The target, a protein of the polyketide cyclase / dehydrase and lipid transport family, posed a problem of mixed chemistry. Its site combined nonpolar leucines, valines and methionines with lysines, an arginine and a few acidic and neutral polar groups, so a binder had to cover oily surface while accommodating side chains that prefer water.

Target sequence: MAIEGSASIEINAPIDRVYAIAADVEGSPRWQPEIKTAVPIEHGPNGEQTYVKTTVDSKVKTMQSDLRFSYDAPTGLSWRQEEGDLKEVRGSWEFVDLGDGRTKATYNLYVDLGRKLGMVIRGPLVDLMRKQLCDTMPGKLKGFVEAE

Starting minibinder, 63 residues: SIKEYFKDAVDTAKRLKEEGDDDDDDDDEGGDGISSETLELALAFLAYFATDYGIDFDELLNQ

This is the structural model for those sequences.
Amino acid sequence: MAIEGSASIEINAPIDRVYAIAADVEGSPRWQPEIKTAVPIEHGPNGEQTYVKTTVDSKVKTMQSDLRFSYDAPTGLSWRQEEGDLKEVRGSWEFVDLGDGRTKATYNLYVDLGRKLGMVIRGPLVDLMRKQLCDTMPGKLKGFVEAE
Amino acid sequence: SIKEYFKDAVDTAKRLKEEGDDDDDDDDEGGDGISSETLELALAFLAYFATDYGIDFDELLNQ
């Protein structure tokens, strides 16, 4: 079972600032409250956070995902799960400079829950989770960027 | 209703665990049942998402 989506928003901020906030993966819990921790353990030659261990708390257990990131400043970044609780996770941000201090931000997400989780999480729940995991993400970035 | 979707998912996970063996780990690819580890992970995801929809997940777990 796969959760897949793409969502866009226009942010009233320059592309370099939007990119810098999105690329600060360690700071992600400040605007993605679902993330408990994001701890970079590998860095690229320019200080990019290239391997990040993330955790998400629930009432039941702490879920883990190790993500490998690639960066194309200031137009985008992408990641994939290298180790974790899900079968496959891929995601990306794409940024377009609209001029006049405005940026179009697009969030793309693909999550394969795997066969076992897919036996439980199916049907209308997949749509609800896509909305929460993907469709609302650009608004979170916009809200944080514009409030700073 | 959204609550009914979560309740159905919790009930399905519990039923699949009851059909499985406690010795079955996440590597049980051939059976219809799920392991204790998979049950825990499924409930963790459901609990996490239930918060955003205002659902009392403890209530669902104890039914």

All structures and outcomes here were computed rather than measured, with binding predicted from a model's score for the interface.

At the start, the binder's first helix lay against the target between M119 and L128. Its second helix reached from the target's V56 to M63 segment across to M129, Q132 and L133, and its third supplied a salt bridge to target K59. Each variant made two edits to the current lead, the best binder design up to that point.

## Variant 1

L to D at position 16, with A to K at position 47, greatly reduced predicted binding. Binder L16 had rested on target M119, while A47 had grazed the target loop from S58 to V60. The variant could not be placed reliably. Aspartate probably suited the methionine poorly, and lysine may have crowded a loop already carrying positive charge.

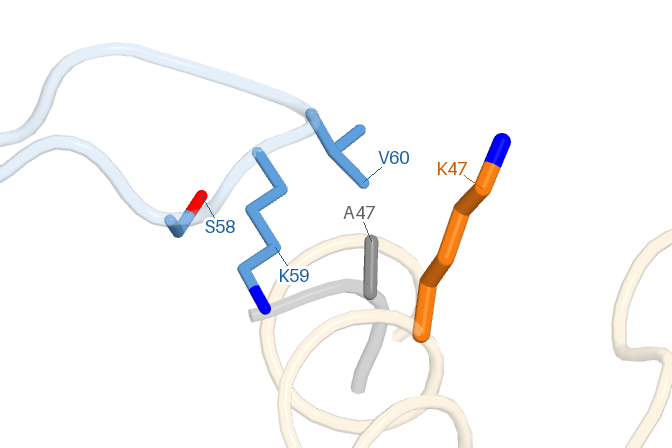
A to K at binder position 47 beside target S58, K59 and V60, with the old side chain gray, the new one orange and target residues blue. The close-ups each come from a single predicted structure, whose polar contacts are dashed; the text counts only contacts that most of the models share.

## Variant 2

E to I at position 40 and Y to F at position 48 left predicted binding essentially unchanged. Isoleucine lay against target K61 as glutamate had, suggesting that the negative charge mattered little. Phenylalanine kept the tyrosine's contacts with target E34 and V56 and added M63, but the starting design remained the current lead.

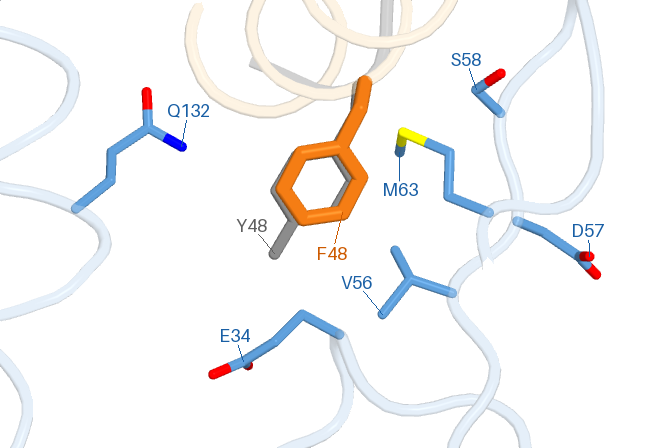
Y to F at binder position 48, among target E34, V56 and M63.

## Variant 3

With D to E at position 28 and F to I at position 57, predicted affinity stayed about level. Either acid in the binder's loop only brushed target R115. In the third helix, I57 gave up a faint contact with target V60. Binder Y53 also lost its hydrogen bond to the target L128 backbone, at no evident net cost.

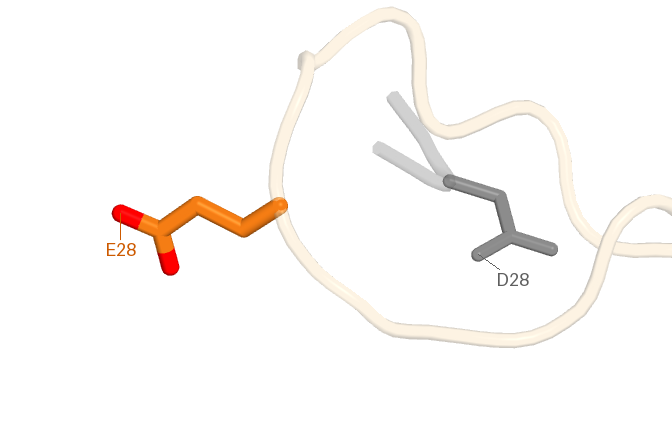
D to E at binder position 28, with the old binder laid onto the new pose and no target residue close enough to draw.

## Variant 4

F to I at position 45, together with Y to F at position 48, gave a better predicted binder. Binder F45 had contacted target M63, L86 and I121; isoleucine kept I121 and met L117 and M129 instead. Meanwhile, binder F48 picked up target M63. Because the position 48 edit had brought no gain in variant 2, I45 or the pairing probably mattered, perhaps by dividing the nonpolar surface more comfortably between the two side chains. Both edits were carried forward.

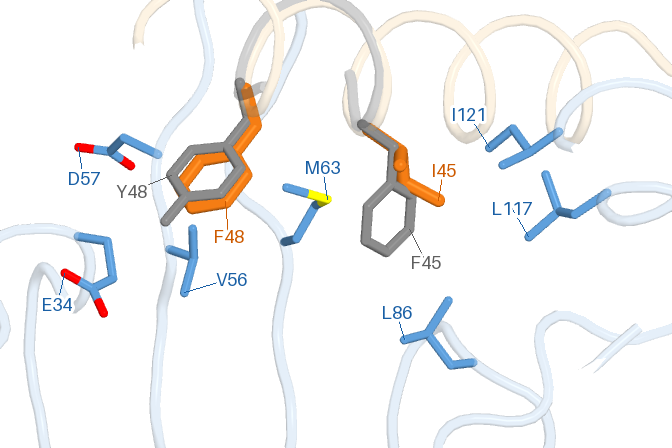
F to I at binder position 45 and Y to F at position 48, with target V56, M63, L86, L117 and I121.

## Variant 5

E to D at position 40 and F to W at position 57 made no appreciable difference to the score. The shorter acid scarcely reached target V60 and K61, whereas the larger tryptophan settled against target K59 and V60. The effects may have offset each other, or both may have been minor. Neither edit was kept.

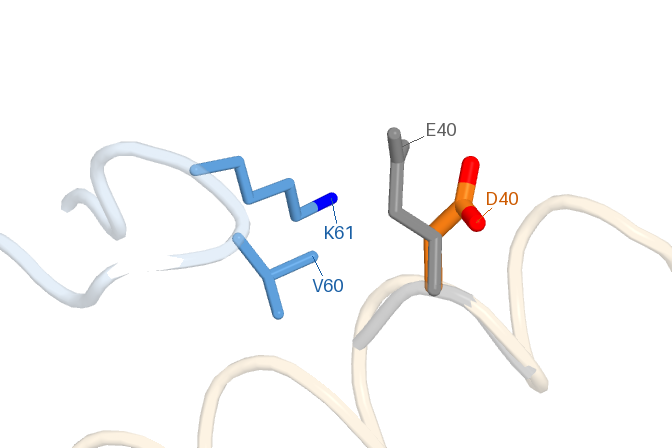
E to D at binder position 40, next to target V60 and K61.

## Variant 6

Predicted affinity decreased sharply with L to R at position 46 and Y to K at position 53. Binder L46 had lightly touched target V120, I121, L125 and M129, all nonpolar. Binder Y53 had lain against target L128 and hydrogen bonded to its backbone. No dependable arrangement emerged, plausibly because burying the new charges was costly and the aromatic ring was gone.

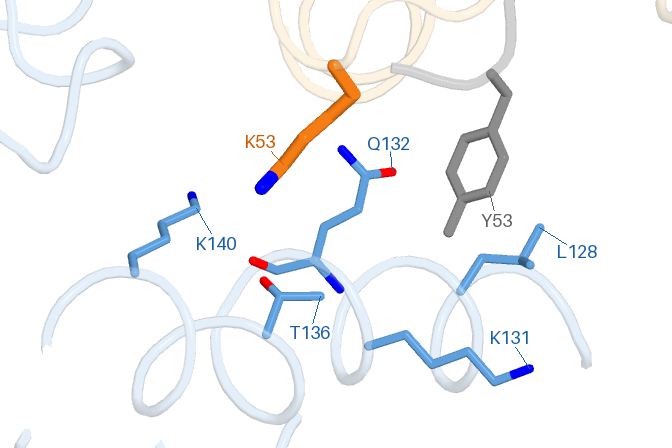
Y to K at binder position 53 near target L128, K131 and Q132, with the variant laid onto the earlier design's pose.

## Variant 7

F to P at position 49 and Y to D at position 53 produced a far poorer predicted binder. Binder F49 had covered target M129, Q132 and L133, so the pair removed two neighboring rings from the same target helix. The model found no reliable placement. Proline, which lacks a backbone amide hydrogen, may also have disrupted the binder's second helix.

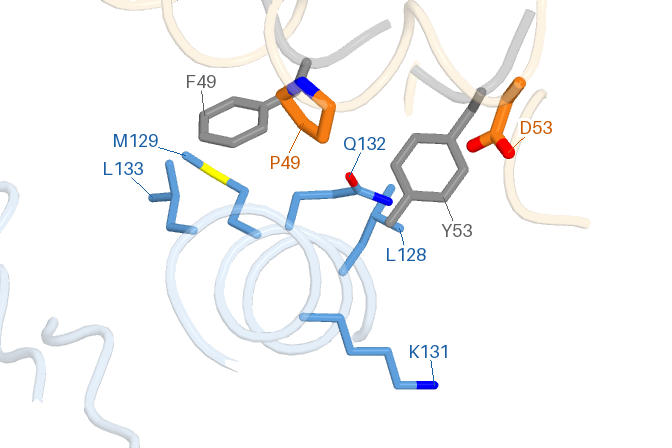
F to P at binder position 49 and Y to D at position 53, facing target L128, M129, Q132 and L133.

## Variant 8

The combination of A to Q at position 9 and F to G at position 49 was markedly inferior by the score. Glutamine reached target L125, which alanine had only skimmed, but glycine retained mere traces of the ring's contacts. Binder A44 lost its backbone hydrogen bond to target S58. Although binder A42 now met target V120 and binder F48 met target L133, these gains probably could not replace the missing ring.

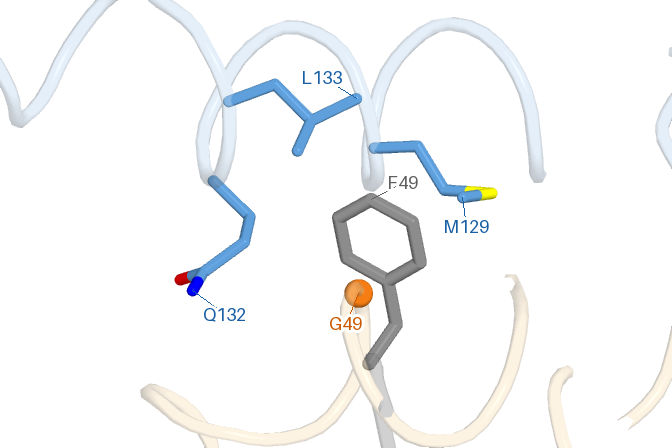
F to G at binder position 49, opposite target M129, Q132 and L133.

## Variant 9

L to I at position 43 and F to Y at position 48 reduced predicted binding. Isoleucine still touched target V60, but the restored tyrosine lost target M63. Binder E40 parted from target K61, and binder A44 lost both target V60 and the hydrogen bond to S58. The added hydroxyl or isoleucine's different branching may have shifted the second helix against this loop.

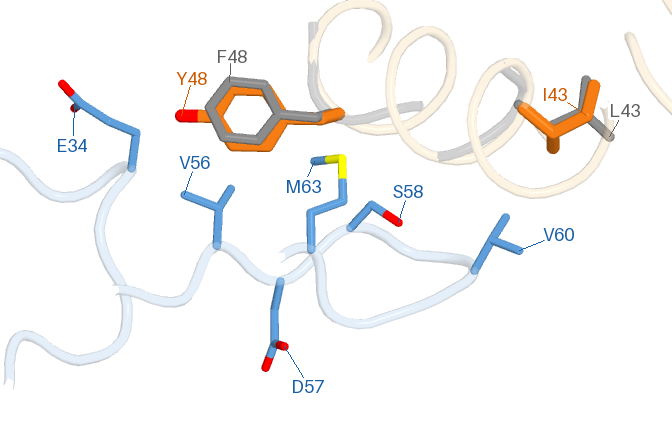
F to Y at binder position 48 and L to I at position 43, with target E34, V56, V60 and M63.

## Variant 10

Predicted affinity held roughly steady after Y to I at position 5 and E to K at position 40. Isoleucine preserved the contacts with target P124 and L125 and added L128. Binder K40 lay against target K61 despite their like charges, further evidence that charge at position 40 was unimportant. The current lead stayed in place.

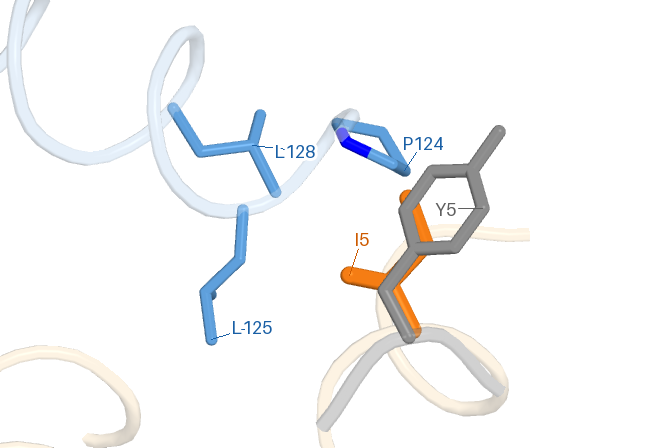
Y to I at binder position 5, beside target P124, L125 and L128.

## Variant 11

L to F at position 16 and D to E at position 52 made a poorer predicted binder. Phenylalanine stayed on target M119, as leucine had. Glutamate still touched target Q132 but lost the aspartate's hydrogen bond to it. Either the bulkier ring or the longer acid could have fitted less well, and the contacts did not distinguish them.

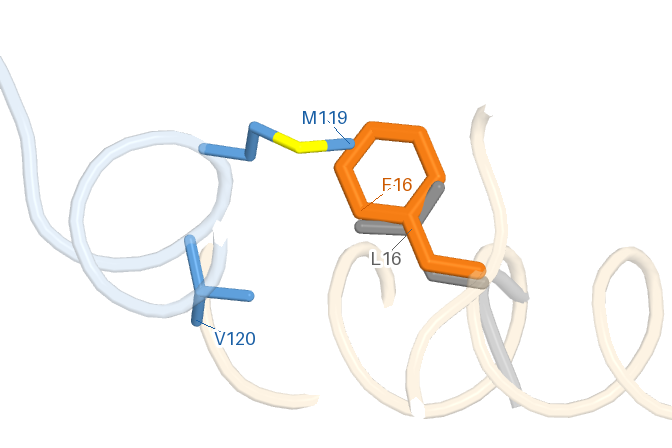
L to F at binder position 16, near target M119 and V120.

## Variant 12

With V to I at position 10 and D to K at position 52, predicted affinity increased. Neither residue at position 10 made lasting contact with the target, so any effect there was presumably indirect. Lysine touched target Q132 without the former hydrogen bond, suggesting that losing this bond did not by itself explain variant 11. A positive charge may have suited nearby target E34 better than either acid, although no salt bridge appeared. Both edits entered the current lead, their separate contributions unresolved.

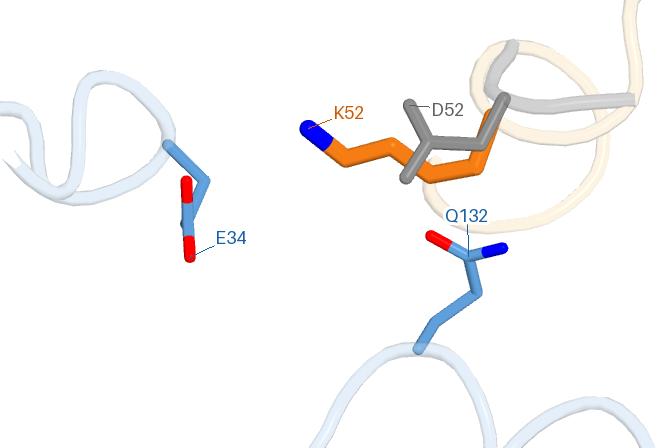
D to K at binder position 52, with target E34 and Q132.

## Variant 13

A to R at position 9 plus G to V at position 33 proved inferior by the score. Arginine kept alanine's contact with target V120 and added hydrogen bonds to the M119 and V120 backbone. Valine preserved the binder loop's backbone hydrogen bond to target K116. Further contacts formed elsewhere, leaving the decline unexplained; the cost of burying arginine or restricting the loop may have outweighed them.

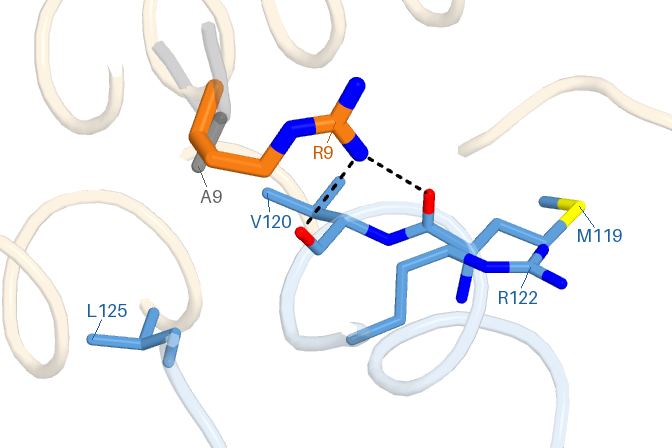
A to R at binder position 9, beside target M119, V120, R122 and L125.

## Variant 14

I to V at position 2 and A to S at position 47 left predicted binding much as before. The smaller valine still reached target L128. Serine turned a glancing contact into a hydrogen bond with the target K59 backbone, while binder A44 and Y53 lost theirs to target S58 and Q132, respectively. The exchange appeared roughly even, and neither edit was retained.

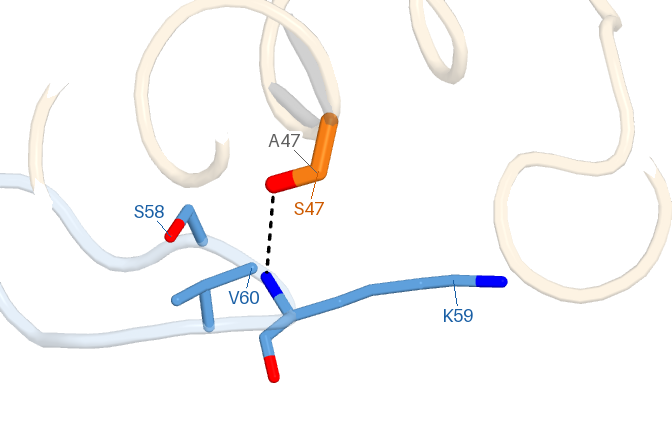
A to S at binder position 47, alongside target S58, K59 and V60.

## Variant 15

Predicted binding was severely reduced by A to R at position 9 and L to R at position 46. Both original side chains had touched target V120, the leucine only lightly, and the variant had no trustworthy placement. Since binder R9 had still allowed a defined complex in variant 13, suspicion fell more on R46, shared with variant 6, though it was never tested alone.

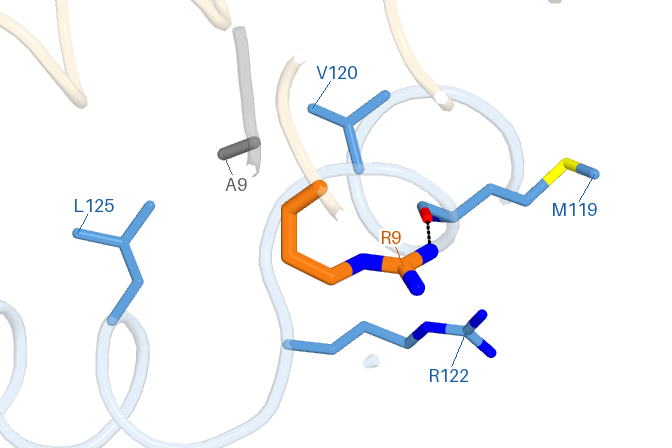
A to R at binder position 9, with target M119, V120, R122 and L125 around it.

## Variant 16

Y to I at position 5 and L to I at position 46 scored on a par with the current lead, which was kept. Binder I5 again added target L128, and binder I46 remained loosely against target V120 and L125. Binder Y53 lost its hydrogen bond to target Q132 as other contacts formed. Set beside the arginine variants, this suggested that nonpolar character mattered more than exact shape at position 46.

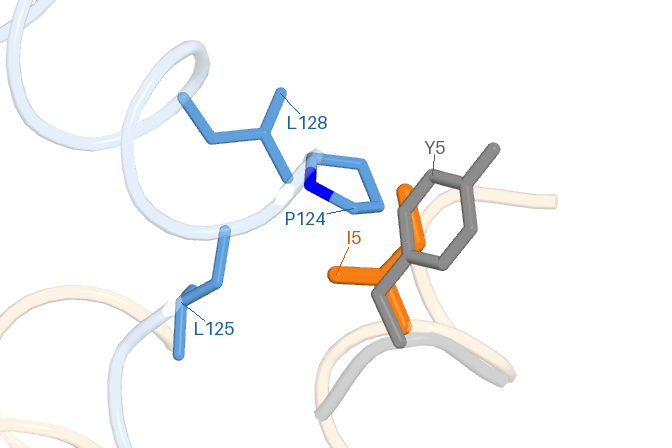
Y to I at binder position 5, facing target P124, L125 and L128.

## Variant 17

I to T at position 34 and Y to H at position 53 decreased predicted affinity steeply. Threonine lost isoleucine's contact with target K116. In the same binder loop, G31 lost its hydrogen bond to that lysine, and D32 lost its salt bridge to target R115 and its contact with M119. Histidine stayed on target L128 but made neither of the tyrosine's hydrogen bonds. Two regions thus lost contacts at once, and either could have driven the decline.

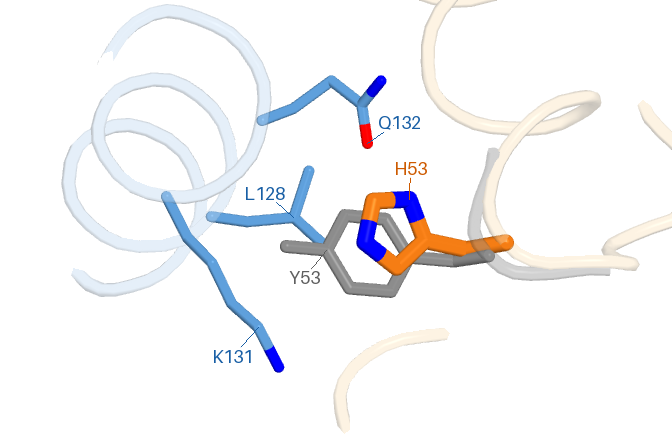
Y to H at binder position 53, near target L128, K131 and Q132.

## The final design and what the target favors

Variant 12 was the best overall, far superior to the start by the score and with a confidently predicted interface. It carried V to I at position 10, F to I at position 45, Y to F at position 48 and D to K at position 52.

Final sequence: SIKEYFKDAIDTAKRLKEEGDDDDDDDDEGGDGISSETLELALAILAFFATKYGIDFDELLNQ

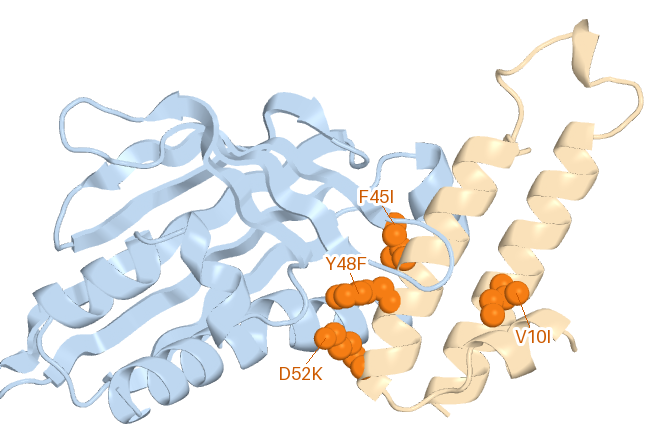
The whole final complex, with the target pale blue, the binder pale orange and side chains that differ from the start as orange spheres.

The predictions favored a largely nonpolar face on the binder's second helix. There, L41 and I45 shared target L117, F48 covered target V56 and M63, and F49 met target M129 and L133. Binder Y53 combined a ring against target L128 with hydrogen bonds to that residue's backbone and to Q132, while binder L43 and the small A44 fitted the target loop around V60. Lysine at position 52 was favored in company with isoleucine at position 10.

Around this core, the binder's first helix placed A9, A13 and L16 along target M119 and V120, and I2, Y5 and F6 along target P124 to L128. The binder loop from G31 to I34 engaged target R115 and K116, and binder D58 paired with target K59. Positions 2, 5, 46 and 57 tolerated the nonpolar alternatives tried, and position 40 accepted either charge or none.

With the caution that all edits came in pairs, the predictions argued against charge at positions 16, 46 and 47, long polar side chains at position 9, replacing F49 or Y53, and disturbing the loop around binder I34. They favored preserving the nonpolar fit over simply adding hydrogen bonds.